# Side-chain changes in a nanobody designed against a DUF4333 protein

The target was a DUF4333 domain-containing protein from Micrococcaceae.

Target sequence: MQAPITSTILAVAIAAAGGSYVLEDGINKAHLHNLTADVENCRLELTADFGFTGGHRTQAQASAEVAACKVSSGTLLTVRVAPGGYDYSITGTSVDLPGYTATMDTAAGGGIVIAPPAA

Starting nanobody, numbered sequentially along the chain: QVQLQESGGGLVQAGGSLRLTCALSERLTSNQYPGWFRQPPGKEREFVASLSSSGSRAHYTDSVKGRFTISRDNAENTLYLQMNSLKTEDTAVYYCAALRVLSGSGDDLEFYWGQGTQVTVSS

Predicted complex (target, then binder):
């Protein structure tokens, strides 16, 4: 009996399963969990930073804030702030998941989208 | 639901120091972020300082950088604001705050406020 699909993270991983990455082995699943958690935890930190300061940041401010996020070994996070400074996206990559990206975009509702390597 | 209570306000001469304390009714969860705001006389409440969830990174409004330090003690469920080199423009009611960031579509924020403590800086 499958556990119910929780939040956007699980739904995105299932949607990305049209590639083969999710079903390969438990190692890929654990690495994917770590990458998505790194993005989500950093997103929460930025959301708090934006929330305390009136809802917008410059690219430089957001980049410094993302650089300070604690992440799993091998994870790299980057951020792009949309024009106006209110919306942003965080993209994560991991040396343990070559070619994969995990992206959270506030303008798209804040869910994490997993993109497997290009075919 | 976390409740917050400030203490340590009072009257102090310019150049002096004061430490505000905020007692939290429970430990903050990883999606709750502590901070301080203030409301100067006749003005709207304004941001002063905040902490990351780990407490390792702090943000400050420009007018207090280098003079104020936010910190917390998780064992005591206590948030602090150390205020040094106080100026008359620091006179305000100071509020402890916790910001809860709700997951989902990304815009759900909830502020929890203390009752406020008066800080008056005389020249």
């Amino acid at each position: 009996m499958q556990a119910p699909i929780t939040s956007t993270i699980l739904a995105v991983a299932i949607a990305a399963a049209g590639g083969s990455y999710v079903l390969e082995d438990g190692i890929n699943k654990a690495h994917l969990h770590n990458l998505t958690a790194d993005v989500e935890n950093c997103r929460l930190e930025l959301t708090a930073d934006f929330g305390f300061t009136g809802g917008h940041r410059t690219q430089a401010q957001a980049s410094a804030e993302v650089a300070a996020c604690k992440v799993s070994s091998g994870t790299l996070l980057t951020v792009r702030v949309a024009p106006g400074g209110y919306d942003y996206s965080i993209t994560g990559t991991s040396v343990d998941l070559p070619g994969y990206t995990a992206t959270m975009d506030t303008a798209a509702g804040g869910g994490i989208v997993i993109a497997p390597p290009a075919a | 639901q976390v409740q917050l209570q400030e203490s340590g306000g009072g009257l102090v001469q310019a150049g002096g120091s004061l430490r505000l304390t905020c007692a939290l009714s429970e430990r903050l969860t990883s999606n709750q972020y502590p901070g301080w705001f203030r409301q100067p006389p006749g003005k709207e409440r304004e941001f002063v300082a905040s902490l990351s969830s780990s407490g390792s990174r702090a943000h400050y409004t420009d007018s207090v950088k280098g003079r104020f330090t936010i910190s917390r003690d998780n064992a005591e469920n206590t948030l602090y604001l150390q205020m040094n080199s106080l100026k008359t423009e620091d006179t305000a009611v100071y509020y402890c705050a916790a910001l809860r960031v709700l997951s989902g579509s990304g815009d759900d924020l909830e502020f929890y406020w203390g009752q406020g403590t008066q800080v008056t800086v005389s020249s």

All structures were modelled, and effects on binding were predicted from those models rather than measured.

## Asp107→Leu

Asp107→Leu in CDR3 left predicted affinity essentially unchanged. Neither side chain made steady contact with the target, so the starting design remained the baseline.

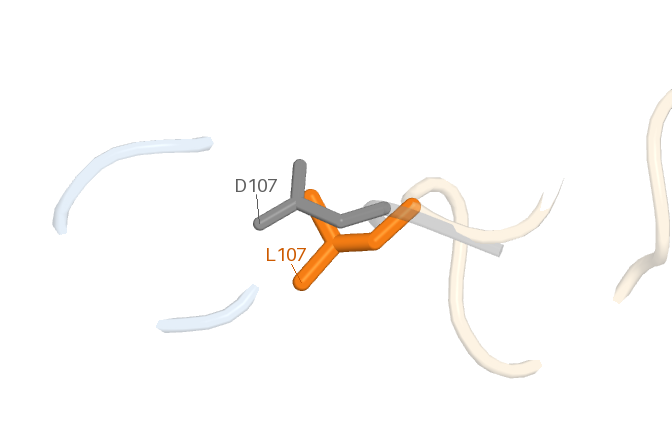
Asp107→Leu, with no target residue near enough to draw; close-ups show the old side chain in gray, the new in orange and target residues in blue. Here and below, any dashes link polar atoms that lie close in one sampled model; the text counts only contacts that most of the models share.

## Ser50→Pro and Val101→Trp

Combining Ser50→Pro in CDR2 with Val101→Trp in CDR3 lowered predicted affinity. Ser50 had rested against target Phe52, and Val101 against target Thr47 and Ala48. The variant could not be placed reliably; proline may have distorted the backbone, or tryptophan crowded the target helix.

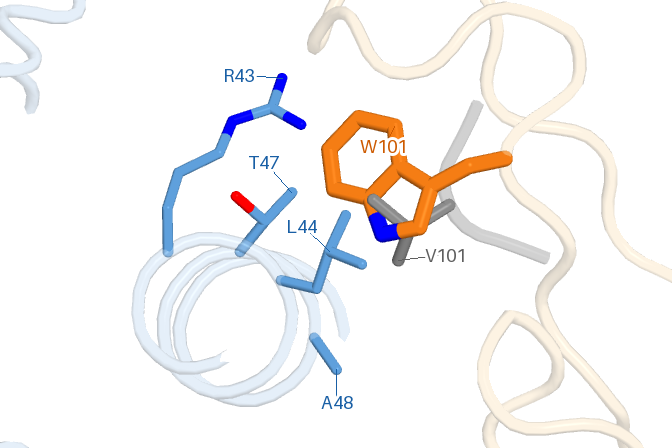
Val101→Trp, overlaid on the earlier pose, with target Arg43, Leu44, Thr47 and Ala48.

## Leu99→Phe

Leu99→Phe in CDR3 was predicted to impair binding. Leucine had fitted against target Ala48, Gly51 and Phe52, whereas the variant had no dependable binding mode. Both residues are hydrophobic, suggesting that the larger, rigid ring was the wrong shape.

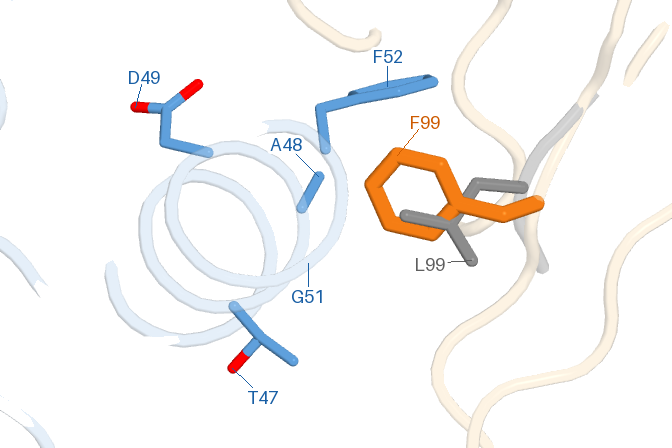
Leu99→Phe, overlaid on the earlier pose, with target Thr47, Ala48, Asp49, Gly51 and Phe52.

## His59→Asn

With His59→Asn in CDR2, predicted affinity increased greatly. Histidine had both pressed against and hydrogen-bonded to target Asp49 and Glu65. Asparagine kept the bonds without the packing, and the backbone of binder Gly104 gained a hydrogen bond to target Arg43. The smaller amide may have let the nanobody settle more favorably. This variant became the baseline.

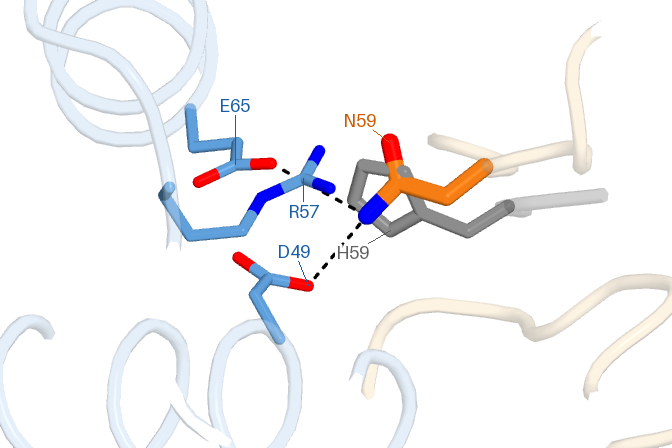
His59→Asn with target Asp49, Arg57 and Glu65.

## Ser105→Arg

Ser105→Arg in CDR3 ranked about level with the baseline. Serine had only grazed target Gly109, while arginine hydrogen-bonded to its backbone. Fixing a long, flexible side chain may have cost what the bond gained, and serine was kept.

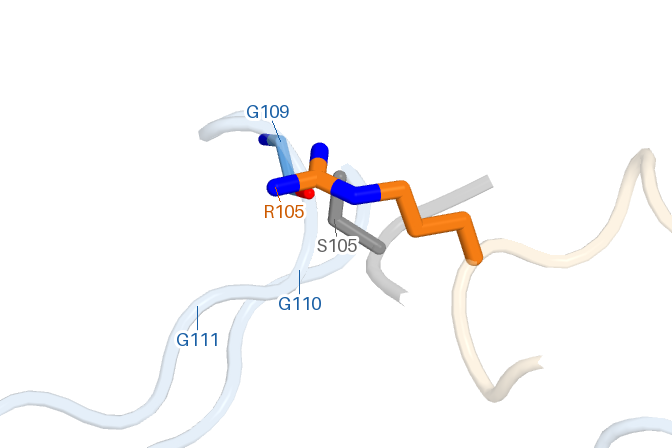
Ser105→Arg with target Gly109, Gly110 and Gly111.

## Pro34→Trp and Arg57→Asn

Predicted affinity fell sharply when Pro34→Trp in CDR1 accompanied Arg57→Asn in CDR2. Pro34 had lain at the edge of target Phe52. Binder Arg57 had formed salt bridges with target Glu45 and Asp49 and packed against Glu65 and Ala68. No reliable complex emerged, and either the lost charge or the added bulk could have been responsible.

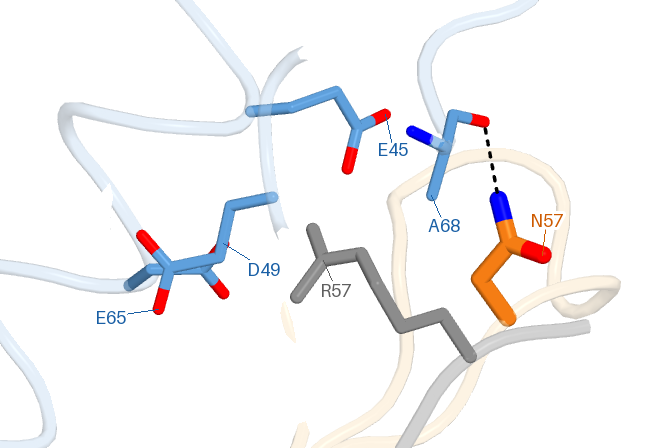
Arg57→Asn with target Glu45, Asp49, Glu65 and Ala68.

## Gly35→Leu

The CDR1 change Gly35→Leu ranked much worse. Glycine had just brushed target Phe52, and the variant's position on the target was uncertain. A side chain here probably took up space needed by the target's ring.

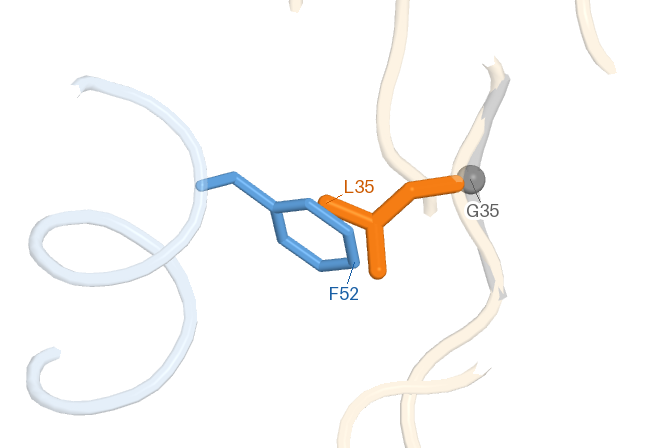
Gly35→Leu, overlaid on the earlier pose, with target Phe52.

## Tyr33→Leu and Ser52→Gly

Together, Tyr33→Leu in CDR1 and Ser52→Gly in CDR2 were predicted to impair binding severely. Tyrosine had hydrogen-bonded to the backbone of target Leu44 and covered Glu45, Ala48 and Phe52; leucine reached only Ala48. Binder position 52 stayed marginally in touch with target Glu45, while binder Asn59 lost its bond to target Glu65. Losing the ring was a plausible cause, although not tested alone.

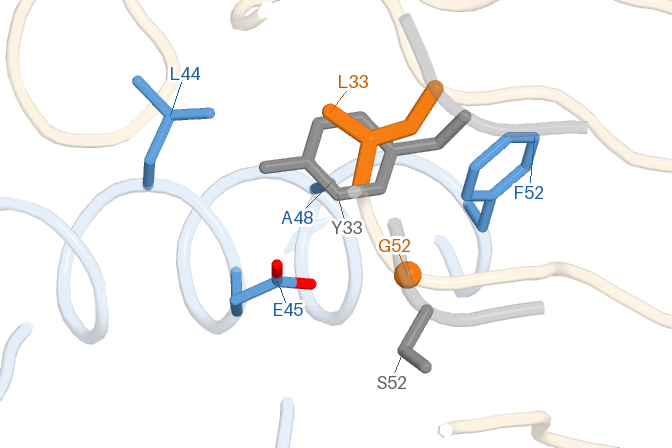
Tyr33→Leu and Ser52→Gly with target Leu44, Glu45, Ala48 and Phe52.

## Ser105→Leu

Ser105→Leu made no appreciable difference to predicted affinity and was not retained. Leucine lay against target Gly110, replacing serine's faint contact with Gly109. This glycine-rich loop probably offered little hydrophobic surface to bury.

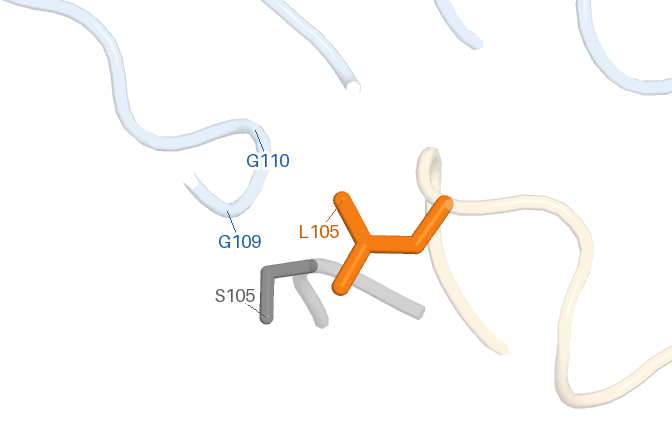
Ser105→Leu with target Gly109 and Gly110, the old binder overlaid on the new pose.

## Gly35→Asn

Predicted affinity was far lower with Gly35→Asn. Where glycine had sat lightly beside target Phe52, asparagine yielded no convincing complex. Since polar and hydrophobic replacements fared alike, size seemed to matter more than polarity, though the backbone may also have needed glycine's flexibility.

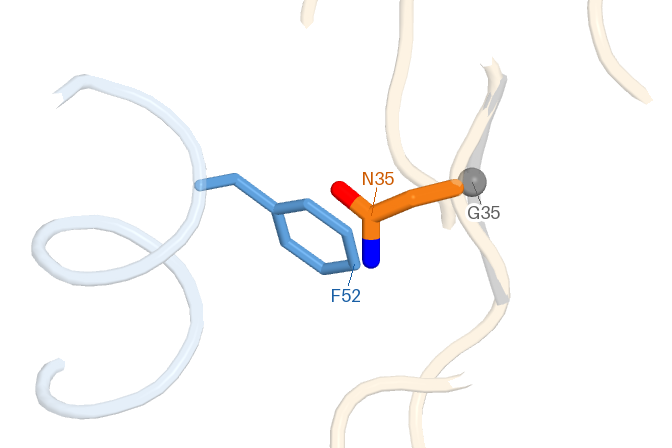
Gly35→Asn, overlaid on the earlier pose, with target Phe52.

## Tyr33→Gly and Arg57→Gly

The variant carrying Tyr33→Gly and Arg57→Gly ranked far below the baseline. It lacked both the ring that had spanned target Leu44, Glu45, Ala48 and Phe52 and the charge that had paired with target Glu45 and Asp49. Its placement was unreliable, and the two losses could not be separated.

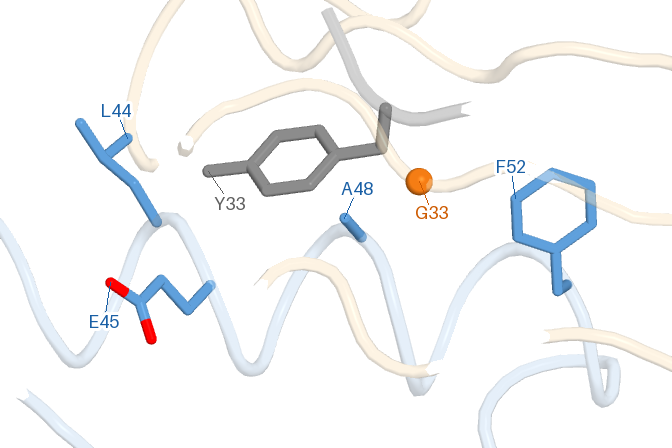
Tyr33→Gly with target Leu44, Glu45, Ala48 and Phe52.

## Gly104→Glu

After Gly104→Glu in CDR3, predicted affinity held steady. The backbone hydrogen bond to target Arg43 survived, and glutamate packed against target Glu40 and Arg43. Repulsion from the similarly charged Glu40 may have cancelled any benefit. Glycine was kept.

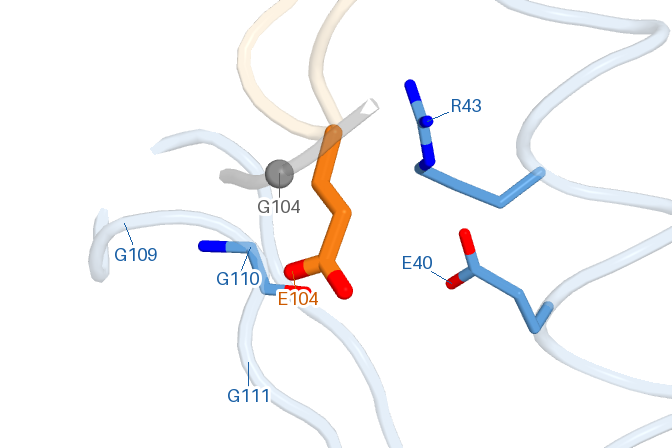
Gly104→Glu with target Glu40, Arg43 and Gly109 to Gly111, the old binder overlaid on the new pose.

## Arg57→Ser and Asn59→His

Pairing Arg57→Ser with the reversion Asn59→His decreased predicted affinity markedly. Serine lost the salt bridges to target Glu45 and Asp49 and scarcely reached Ala68. Histidine packed against target Asp49 and Glu65 but hydrogen-bonded only to Asp49, and the backbone of binder Gly104 gained a bond to target Thr47. Histidine had already compared poorly with asparagine, so the decrease could not be assigned to arginine's removal alone.

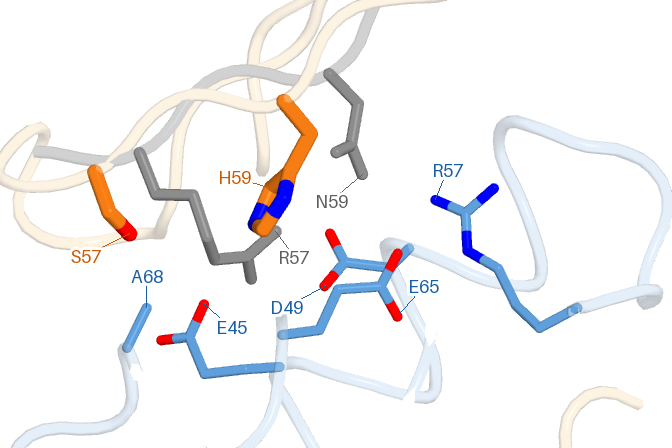
Arg57→Ser and Asn59→His with target Glu45, Asp49, Arg57, Glu65 and Ala68.

## Ser50→Thr and Gly104→Thr

Ser50→Thr with Gly104→Thr gave much lower predicted affinity. The original residues had contacted target Phe52 and Arg43, respectively, but the variant had no well-defined pose. Threonine's branch may have crowded target Phe52 or strained CDR3; the tolerance of glutamate at binder position 104 argued against simple lack of room there.

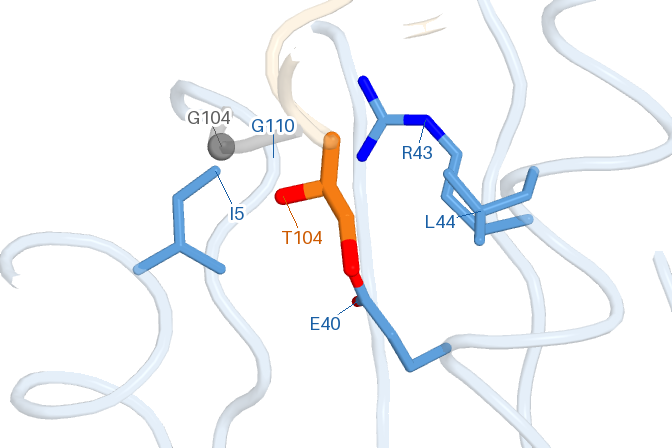
Gly104→Thr with target Ile5, Glu40, Arg43, Leu44 and Gly110.

## Tyr33→Phe and Leu99→Asp

A large decrease in predicted affinity followed Tyr33→Phe and Leu99→Asp. Both original residues had packed against target Ala48 and Phe52, and the variant could not be positioned with confidence. Phenylalanine lacked the hydroxyl for bonding to target Leu44, while aspartate put a charge on a nonpolar patch, probably the more disruptive change.

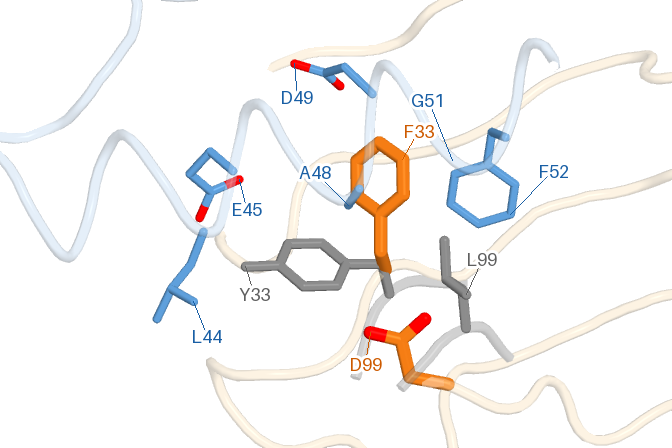
Tyr33→Phe and Leu99→Asp, overlaid on the earlier pose, with target Leu44, Glu45, Ala48, Asp49, Gly51 and Phe52.

## Tyr33→Phe and Ser56→Asp

Tyr33→Phe combined with Ser56→Asp in CDR2 was predicted to improve binding. Phenylalanine exchanged the hydrogen bond to target Leu44 for packing against it and still covered Glu45, Ala48 and Phe52. Binder Val101 also reached target Leu44, while binder Arg57 lost contact with target Ala68. Neither residue at binder position 56 touched the target consistently. Better nonpolar packing was a possible explanation, but neither change was isolated. Both entered the baseline.

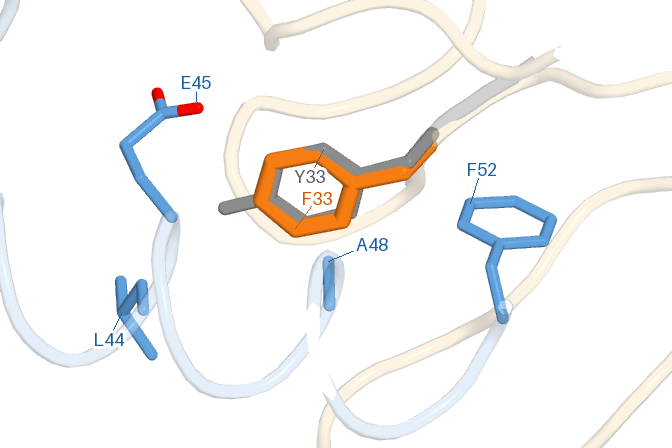
Tyr33→Phe with target Leu44, Glu45, Ala48 and Phe52.

## Asp107→Leu and Leu109→Phe

Predicted affinity rose with Asp107→Leu and Leu109→Phe in CDR3. Aspartate had made no lasting contact, but Leu107 packed against target Thr47, Phe50, Tyr88 and Thr106. Binder Leu109 had skimmed target Thr47 and Gly51, whereas phenylalanine rested on Gly51. Because Asp107→Leu alone had been neutral in the starting design, its new contacts probably depended on Phe109 or the intervening changes. Both were carried forward.

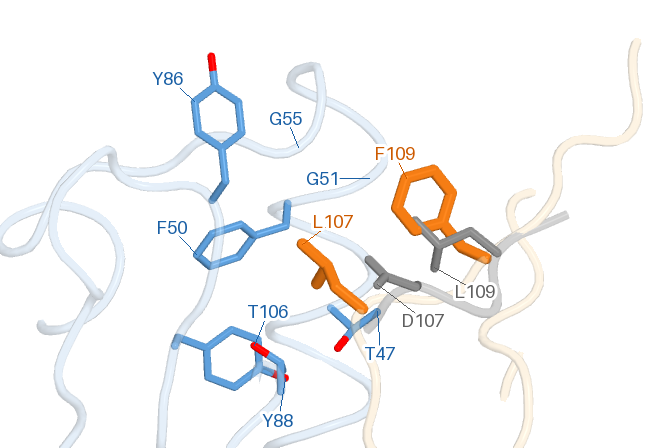
Asp107→Leu and Leu109→Phe with target Thr47, Phe50, Gly51, Gly55, Tyr86, Tyr88 and Thr106, the old binder overlaid on the new pose.

## Leu102→Met and Ser105→Asp

The CDR3 changes Leu102→Met and Ser105→Asp left the ranking about the same and were not adopted. Methionine, like leucine, hardly met target Arg43. In this baseline Ser105 hydrogen-bonded to the backbone of target Gly109, Gly110 and Gly111, whereas aspartate only packed against Gly109. The contacts did not explain why that loss cost so little.

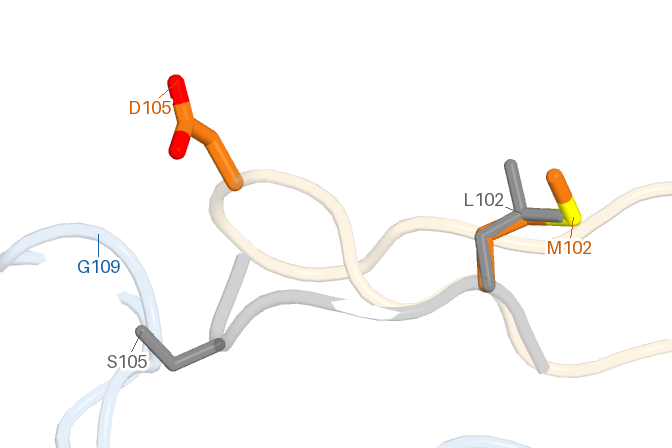
Leu102→Met and Ser105→Asp with target Gly109, the old binder overlaid on the new pose.

## The resulting design and the target's preferences

The best design carried Tyr33→Phe, Ser56→Asp, His59→Asn, Asp107→Leu and Leu109→Phe. Its interface was modelled with confidence, and its predicted affinity was far higher than at the start.

Final sequence: QVQLQESGGGLVQAGGSLRLTCALSERLTSNQFPGWFRQPPGKEREFVASLSSSGDRANYTDSVKGRFTISRDNAENTLYLQMNSLKTEDTAVYYCAALRVLSGSGLDFEFYWGQGTQVTVSS

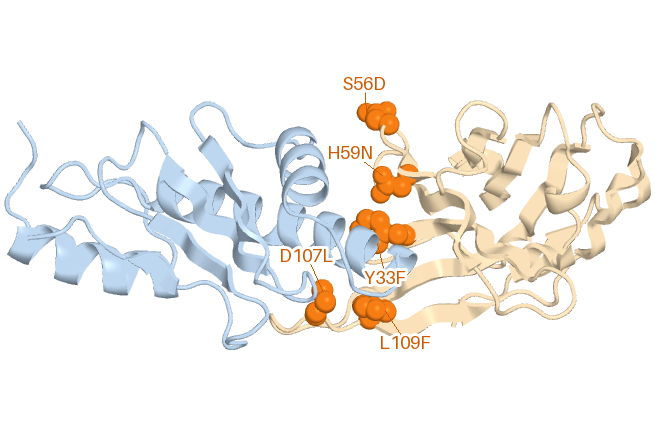
The whole final complex, with the target pale blue, the binder pale orange and side chains differing from the start as orange spheres.

The predictions favored a close nonpolar fit along the target helix from Leu44 to Phe52. Binder Phe33, Phe37, Phe47, Ser50, Leu99 and Phe111 surrounded target Phe52, and binder Val101 covered target Leu44, Thr47 and Ala48. An aromatic ring suited binder position 33, with no need for a hydroxyl. Binder Leu107 and Phe109, introduced together, extended the interface toward target Phe50, Gly51 and Tyr88.

On the target's acidic face, the models favored positive charge and compact hydrogen-bond donors: binder Arg57 for Glu45 and Asp49, Ser53 for Glu45, and Asn59 for Asp49. Binder Asp56 paired with target Lys70 in the final model, though its own contribution was unknown. Binder position 105 tolerated varied side chains without gain.

The predictions argued against enlarging binder Gly35 or putting phenylalanine at position 99. Less certainly, because these changes came in pairs, they disfavored removing binder Arg57 or the ring at 33, placing a charge at 99, and replacing Ser50.